Substitutions in a minibinder against a Bacillota thioesterase domain-containing protein

Target sequence: MSAANETAALLRRRIAQVSELAPGSIGDMLHFELLDCDPEAGDYFLSCRTADWMRNPAGTLHGGLCATVLDQAMGIIPYCLKTEAGIAPTVQLSVNYHRPLNPGAEVVIKAHVVSVSRSLITLSAEAWPKEAPGKLCLSGTGLYLWKPAHL

Starting binder sequence: SIKDMLLELARATGDERAVEAVEKAFEEGDSAALAFLIDYLKGKLSKEEMVEAVEEIAENHPEFSPMQVMMILEQAREMFKRR

The two are predicted to dock like this:
Amino acid sequence: MSAANETAALLRRRIAQVSELAPGSIGDMLHFELLDCDPEAGDYFLSCRTADWMRNPAGTLHGGLCATVLDQAMGIIPYCLKTEAGIAPTVQLSVNYHRPLNPGAEVVIKAHVVSVSRSLITLSAEAWPKEAPGKLCLSGTGLYLWKPAHL
Amino acid sequence: SIKDMLLELARATGDERAVEAVEKAFEEGDSAALAFLIDYLKGKLSKEEMVEAVEEIAENHPEFSPMQVMMILEQAREMFKRR
């Protein structure tokens, strides 16, 4: 089995665990899926589904929920980068809003591994509506602290 | 530590032989036994008992929430199966 196939299987298992262990959590409600990954390039493509309740007063996807989409998509990636058990809480999250997203849209997120150290994982992300590839709506960065559970 | 979490889980079942088995499996580095014991201990507890056990474990390991303890135990099970 190729390294990409093993990584994809692990990420799909971690995504499923969010729903299994935390039903009704925001990560569960967004219905994330892994579309593709290229671990050698550090590129991971996910999708999620947004809903009408996520709208801001202007009727577009609430900026805080946009940040949540990026944070959830990037935050699962550390679990395939570390071989030990642990957790990866968010330390810093930065989001740029280029174009509005519509509530109810399916959103594609490209997460890119920027750097990996013993305790810190830096990712970047870009997001666009699935039906308009390349129409950049969000970009951002995330910093995740690896906290191992030692044997 | 994962060892401490497993011992606490074993104690929650009330099965002293399970506690001894966890200690022995760690001492001997018996990964297959540890993977089996995680499944065994989970099967000994009802859903409600597991929630209570994990909440108590999380109190002793304040760096982790109860949900994170559950995730770590599953990660450990997967890790032990690979060895």

The site on the thioesterase combined a helical face (R13, R14, Q17, L21 and Y79) with loops carrying A22, T83 to I87 and A149 to L151. The 83-residue binder met it mainly through helix 5, joined by its I2 in helix 1 and F64 in a loop. All structures and changes in binding came from computation, not measurement.

Each variant was made from the running best, initially the starting design. Substitutions always refer to the binder.

1. With I2M, K3R and E74D, the predicted interface was worse than that of the running best. No reliable binding arrangement emerged. Binder I2 had packed against target A149, H150 and L151, with a backbone hydrogen bond to H150, whereas K3 and E74 only grazed the target. Losing isoleucine's branched shape may have mattered, but the substitutions were not separated.

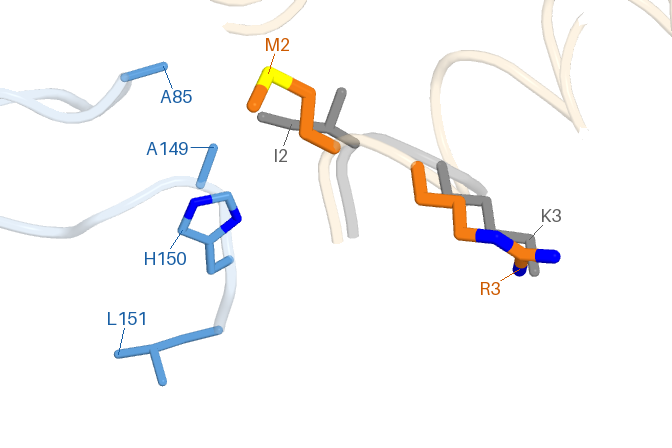
I2M and K3R near target A149, H150 and L151, with old side chains in gray, new ones in orange and target residues in blue. Here and below, any dashes link polar atoms that lie close in one sampled model; the text follows the consensus of the predictions, so the two can differ.

2. R83W was expected to have no effect on affinity. The arginine, in a binder loop, had only brushed target L151. Tryptophan settled against that leucine, but binder M71 lost contact with target I87. The extra nonpolar contact brought no net gain, so the starting design was retained.

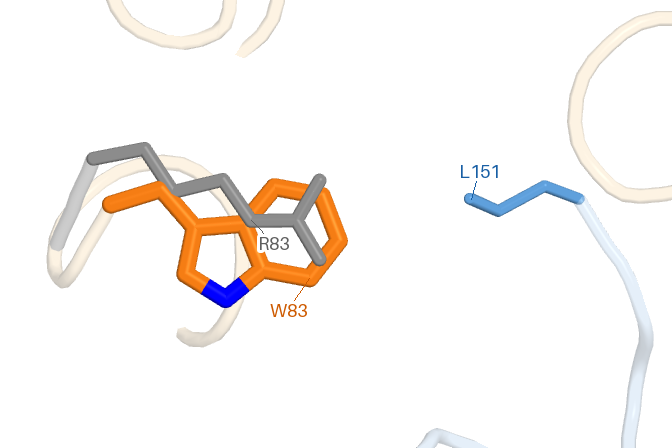
R83W beside target L151.

3. Calculations indicated that R82V was neutral toward complex formation. It removed a positive charge on helix 5 from near target R13, and valine found no lasting partner. Binder M79 gained packing against target E84 and A85, while M71 lost target I87. Relieving the apparent repulsion was not enough to displace the running best.

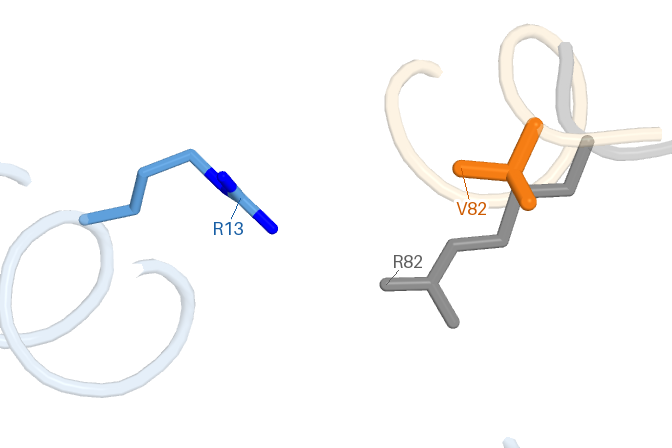
R82V near target R13.

4. The binder bearing F64V was predicted to engage the target less tightly than the running best. The phenylalanine had rested on target I87 and A149, whereas valine scarcely reached I87. Binder M71 also lost I87, and a new hydrogen bond from binder R82 to the target T83 backbone did not compensate. This patch probably needed the ring's reach.

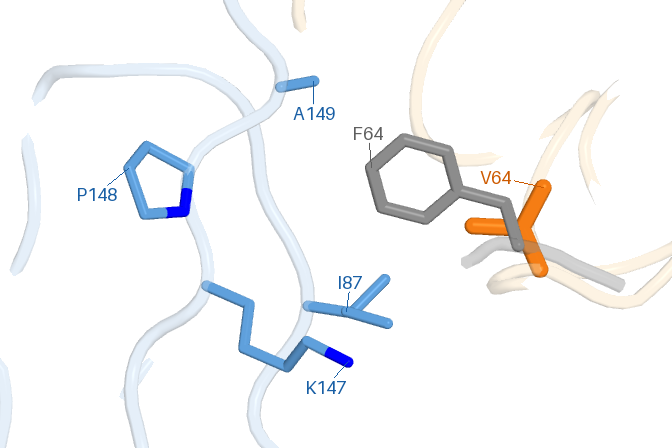
F64V with target I87, K147, P148 and A149.

5. The modelled interface for R82F was worse than that of the running best, and the binder could not be placed with confidence. Valine had removed the same charge near target R13 without penalty, so the bulky ring was a likelier cause than the loss of arginine. No contacts were available to confirm this.

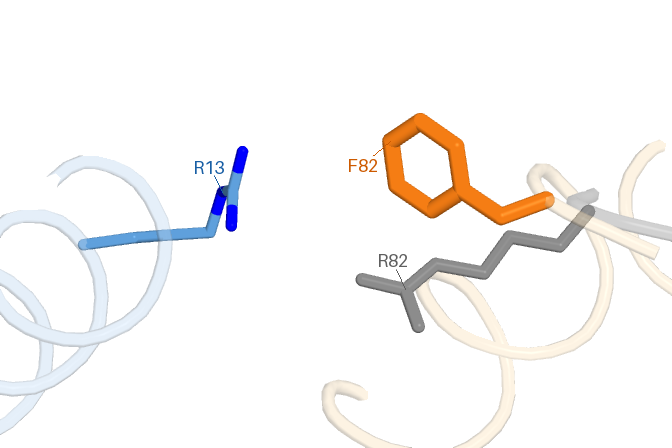
R82F near target R13.

6. The predicted effect of K3Y, Q75S and E78A on affinity was strongly detrimental, with no dependable complex. Binder Q75 had packed on target A85 and hydrogen-bonded to the G86 backbone. Binder E78 had formed salt bridges with target R13 and R14 and a hydrogen bond to Q17. Serine is much shorter and alanine uncharged, so either could have broken this polar network, although K3Y could not be excluded.

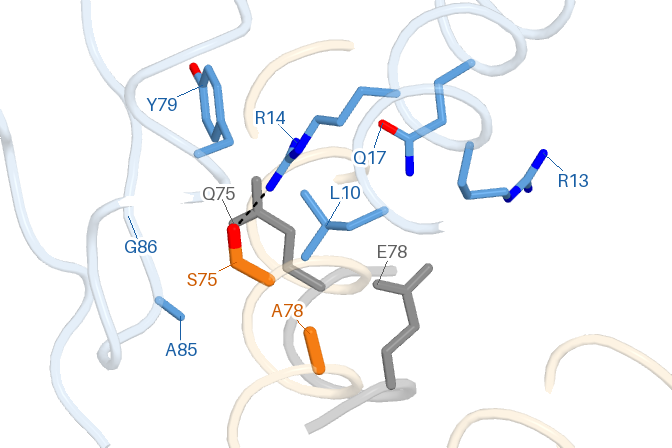
Q75S and E78A with target R13, R14, Q17, A85 and G86.

7. Calculations indicated that A76Q favored complex formation. Alanine on helix 5 had made no stable target contact, whereas the longer glutamine packed against target L151. Binder M71 exchanged target I87 for L21, and binder M79 gained target T83 and E84. Glutamine's methylene groups can cover nonpolar surface, and it plausibly filled unused space. This variant became the running best.

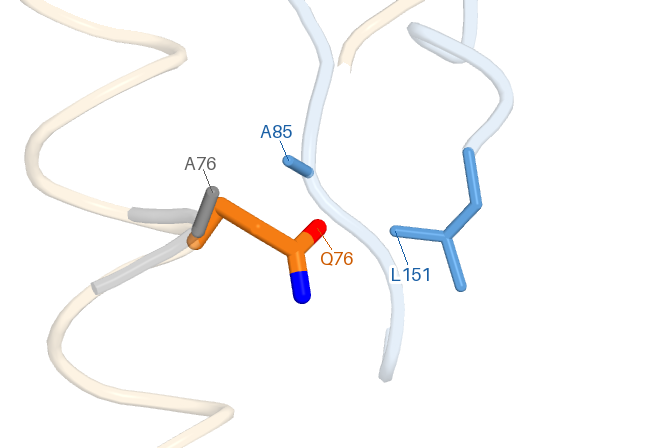
A76Q with target A85 and L151.

8. The binder bearing E78D was expected to engage the target about as tightly as the running best. Aspartate, though one methylene shorter, kept both salt bridges to target R13 and R14, while binder M71 lost target L21. Charge seemed to matter more than length here. Glutamate was kept.

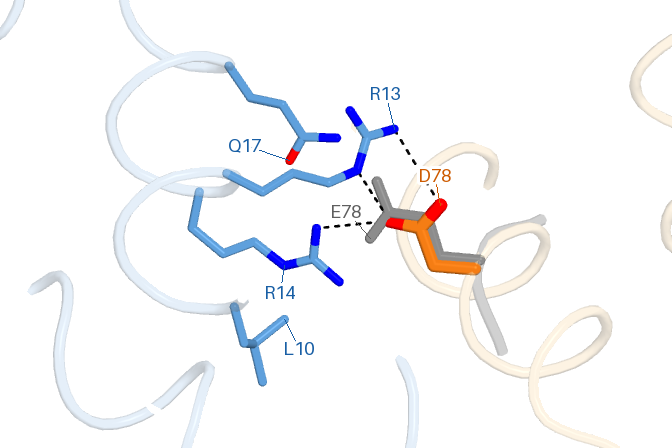
E78D facing target R13, R14 and Q17.

9. With M70F, M79Q and F80I, the predicted interface was far worse than that of the running best, and no credible docked structure resulted. Binder M70 had lain against target L21, M79 against target T83 to A85, and F80 against target L151. Three hydrophobic contacts changed in shape or polarity at once, so the loss could not be assigned to any one.

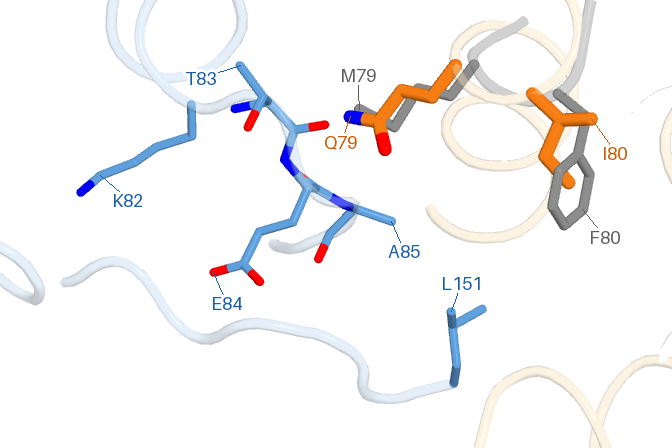
M79Q and F80I with target T83, E84, A85 and L151.

10. M71Q was expected to be strongly detrimental to affinity, and its placement on the target was uncertain. The methionine had packed between target L21 and Y79. Glutamine is of similar length but ends in a polar amide, which is costly to bury without hydrogen-bond partners. This single substitution suggested that the position needed a hydrophobic side chain.

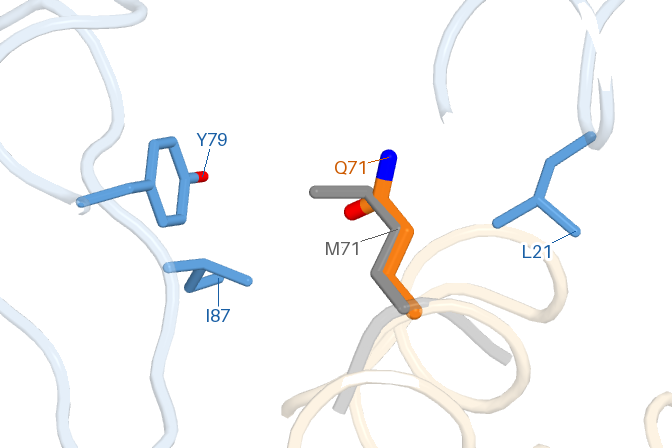
M71Q overlaid on the earlier design's pose, with target L21, Y79 and I87.

11. Calculations indicated that Q75E disfavored complex formation. Glutamate kept glutamine's packing on target Y79 and A85 and a hydrogen bond to the G86 backbone, but lost the packing on R14. Binder Q76 gained target A85. With the shape almost unchanged, the likely cost was placing a charge in a partly enclosed spot without a salt bridge.

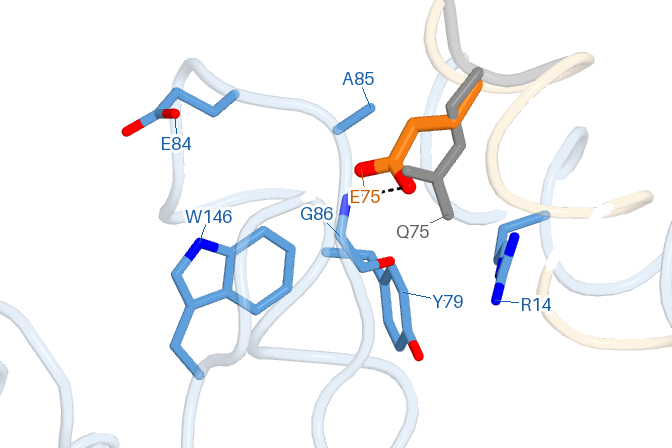
Q75E among target R14, Y79, A85 and G86.

12. The binder bearing M67F, Q68D and M79I was predicted to engage the target more tightly than the running best. Phenylalanine kept methionine's contacts with target L21 and A22 and added V18. Binder D68 still lay against target I87, and I79 kept target E84 and A85 but not T83. Binder M71 gained target Q17. Broader hydrophobic coverage was a plausible explanation, but no substitution was tested alone. All three were carried forward.

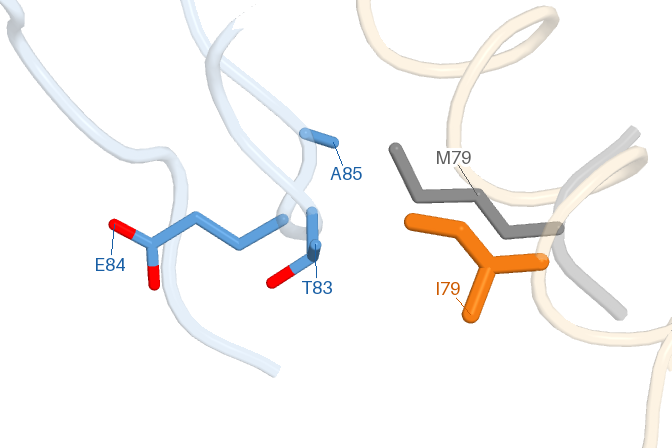
M79I beside target T83, E84 and A85.

13. The modelled interface for F64D, E78Y and I79Q was far worse than that of the running best, with no trustworthy binding mode. F64D put a charge where a ring had covered target I87 and A149. E78Y removed the acid paired with target R13 and R14, and I79Q made the contact with target E84 and A85 more polar. Each could have contributed.

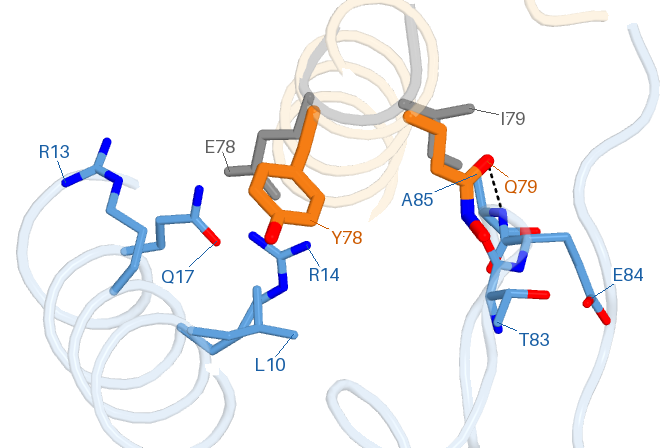
I79Q and E78Y with target R13, R14, E84 and A85.

14. E78D, tried on the updated running best, had no expected effect on affinity. Aspartate held both salt bridges and also packed on target R13. Binder E74 gained a hydrogen bond to target Q17, while M71 lost its contact there. Either acid appeared to suit the arginine pair, and glutamate stayed.

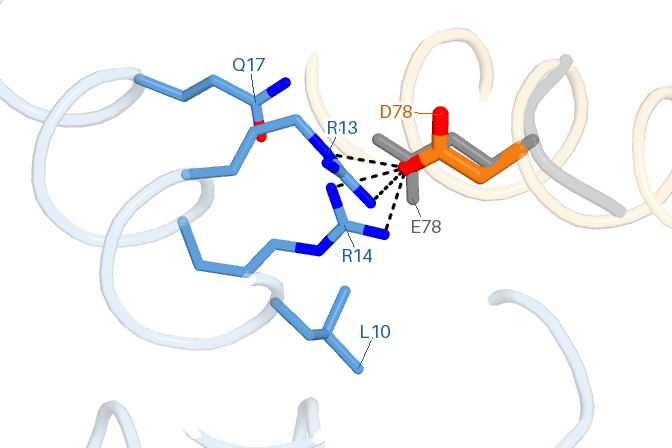
E78D with target L10, R13, R14 and Q17.

15. Calculations indicated that F67N, I72A and E74R strongly disfavored complex formation, leaving no well-defined complex. Binder F67 had covered target V18, L21 and A22, and I72 had covered target G86, I87 and A149. Both replacements offered less nonpolar surface, while E74R reversed a charge beside target Q17, near the arginines. Their separate costs remained unknown.

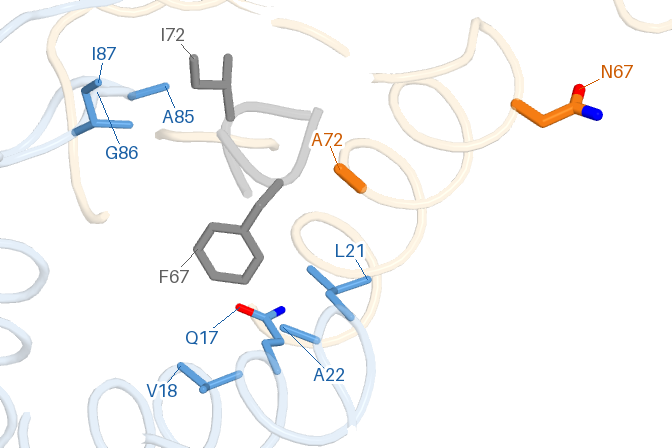
I72A and F67N overlaid on the earlier design's pose, with target V18, L21, A22, G86 and I87.

16. The binder bearing E74F was predicted to engage the target much less tightly than the running best. The ring kept glutamate's contact with target Q17 and added L21. However, binder M71 lost target Y79 while gaining R14, and binder E78 lost its salt bridge to R14. The bulky residue apparently made its new contact at the expense of more valuable neighboring ones.

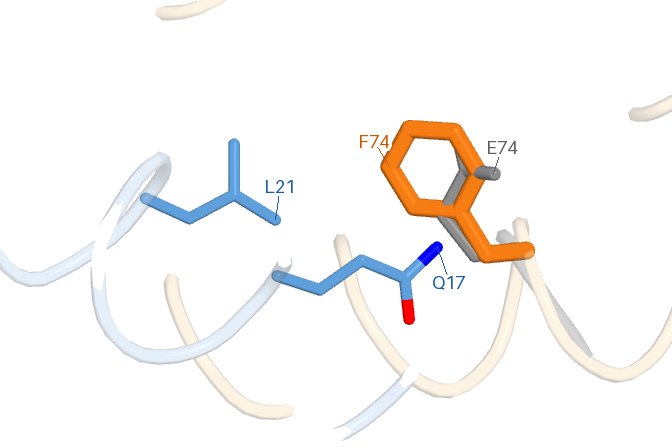
E74F against target Q17 and L21.

17. The predicted interface for M71F was better than that of the running best. Phenylalanine retained methionine's contacts with target Q17, L21 and Y79 and added R14, which binder Q75 now also touched. Together with M71Q, this suggested a hydrophobic pocket that a broad, rigid ring filled more fully. This variant became the running best.

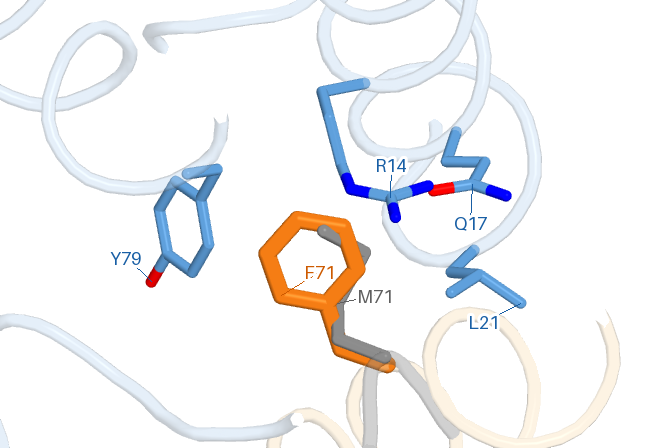
M71F among target R14, Q17, L21 and Y79.

18. With F71 in place, E78D was again expected to leave affinity about the same. Aspartate reproduced glutamate's packing on target R13, its salt bridges to R13 and R14, and its hydrogen bond to Q17. The unchanged contacts matched the neutral result, and glutamate was retained.

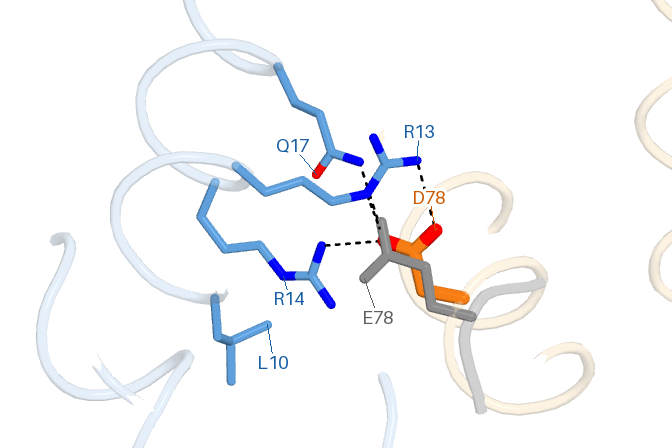
E78D alongside target R13, R14 and Q17.

The best design overall came from variant 17 and carried M67F, Q68D, M71F, A76Q and M79I. Its interface was confidently modelled and predicted to be far better than the starting one.

Final binder sequence: SIKDMLLELARATGDERAVEAVEKAFEEGDSAALAFLIDYLKGKLSKEEMVEAVEEIAENHPEFSPFDVMFILEQQREIFKRR

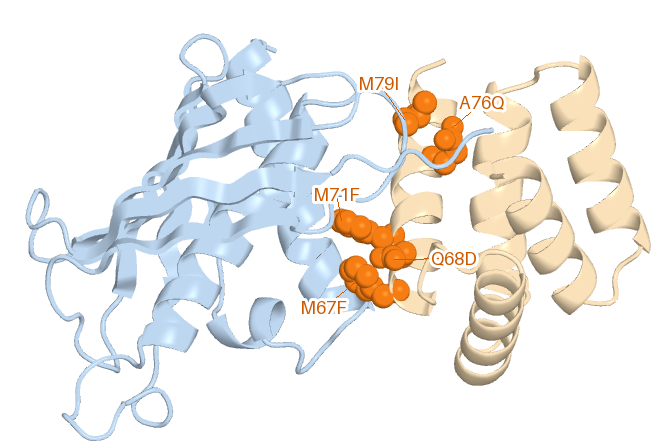
The whole final complex, with the target in pale blue, the binder in pale orange and side chains that differ from the start as orange spheres.

The predictions favored a hydrophobic center on the binder, with an aromatic ring at 71 against target L21 and Y79 and a large nonpolar residue at 64 against target I87 and A149. Binder I2, F67, M70, I72, I79 and F80 extended this packing, although their individual importance was not isolated. Among polar binder positions, the predictions favored either acid at 78 for target R13 and R14, neutral glutamine at 75 for the target G86 backbone, and glutamine at 76 to reach target L151. Binder E74, which formed a salt bridge with target R13 in the final model, was best left alone.

The changes to avoid, by these predictions, were a polar amide at binder position 71, a small side chain at 64, a negative charge at 75, and phenylalanine at 74 or 82. Added bulk was favored where it filled out the existing interface without displacing key contacts.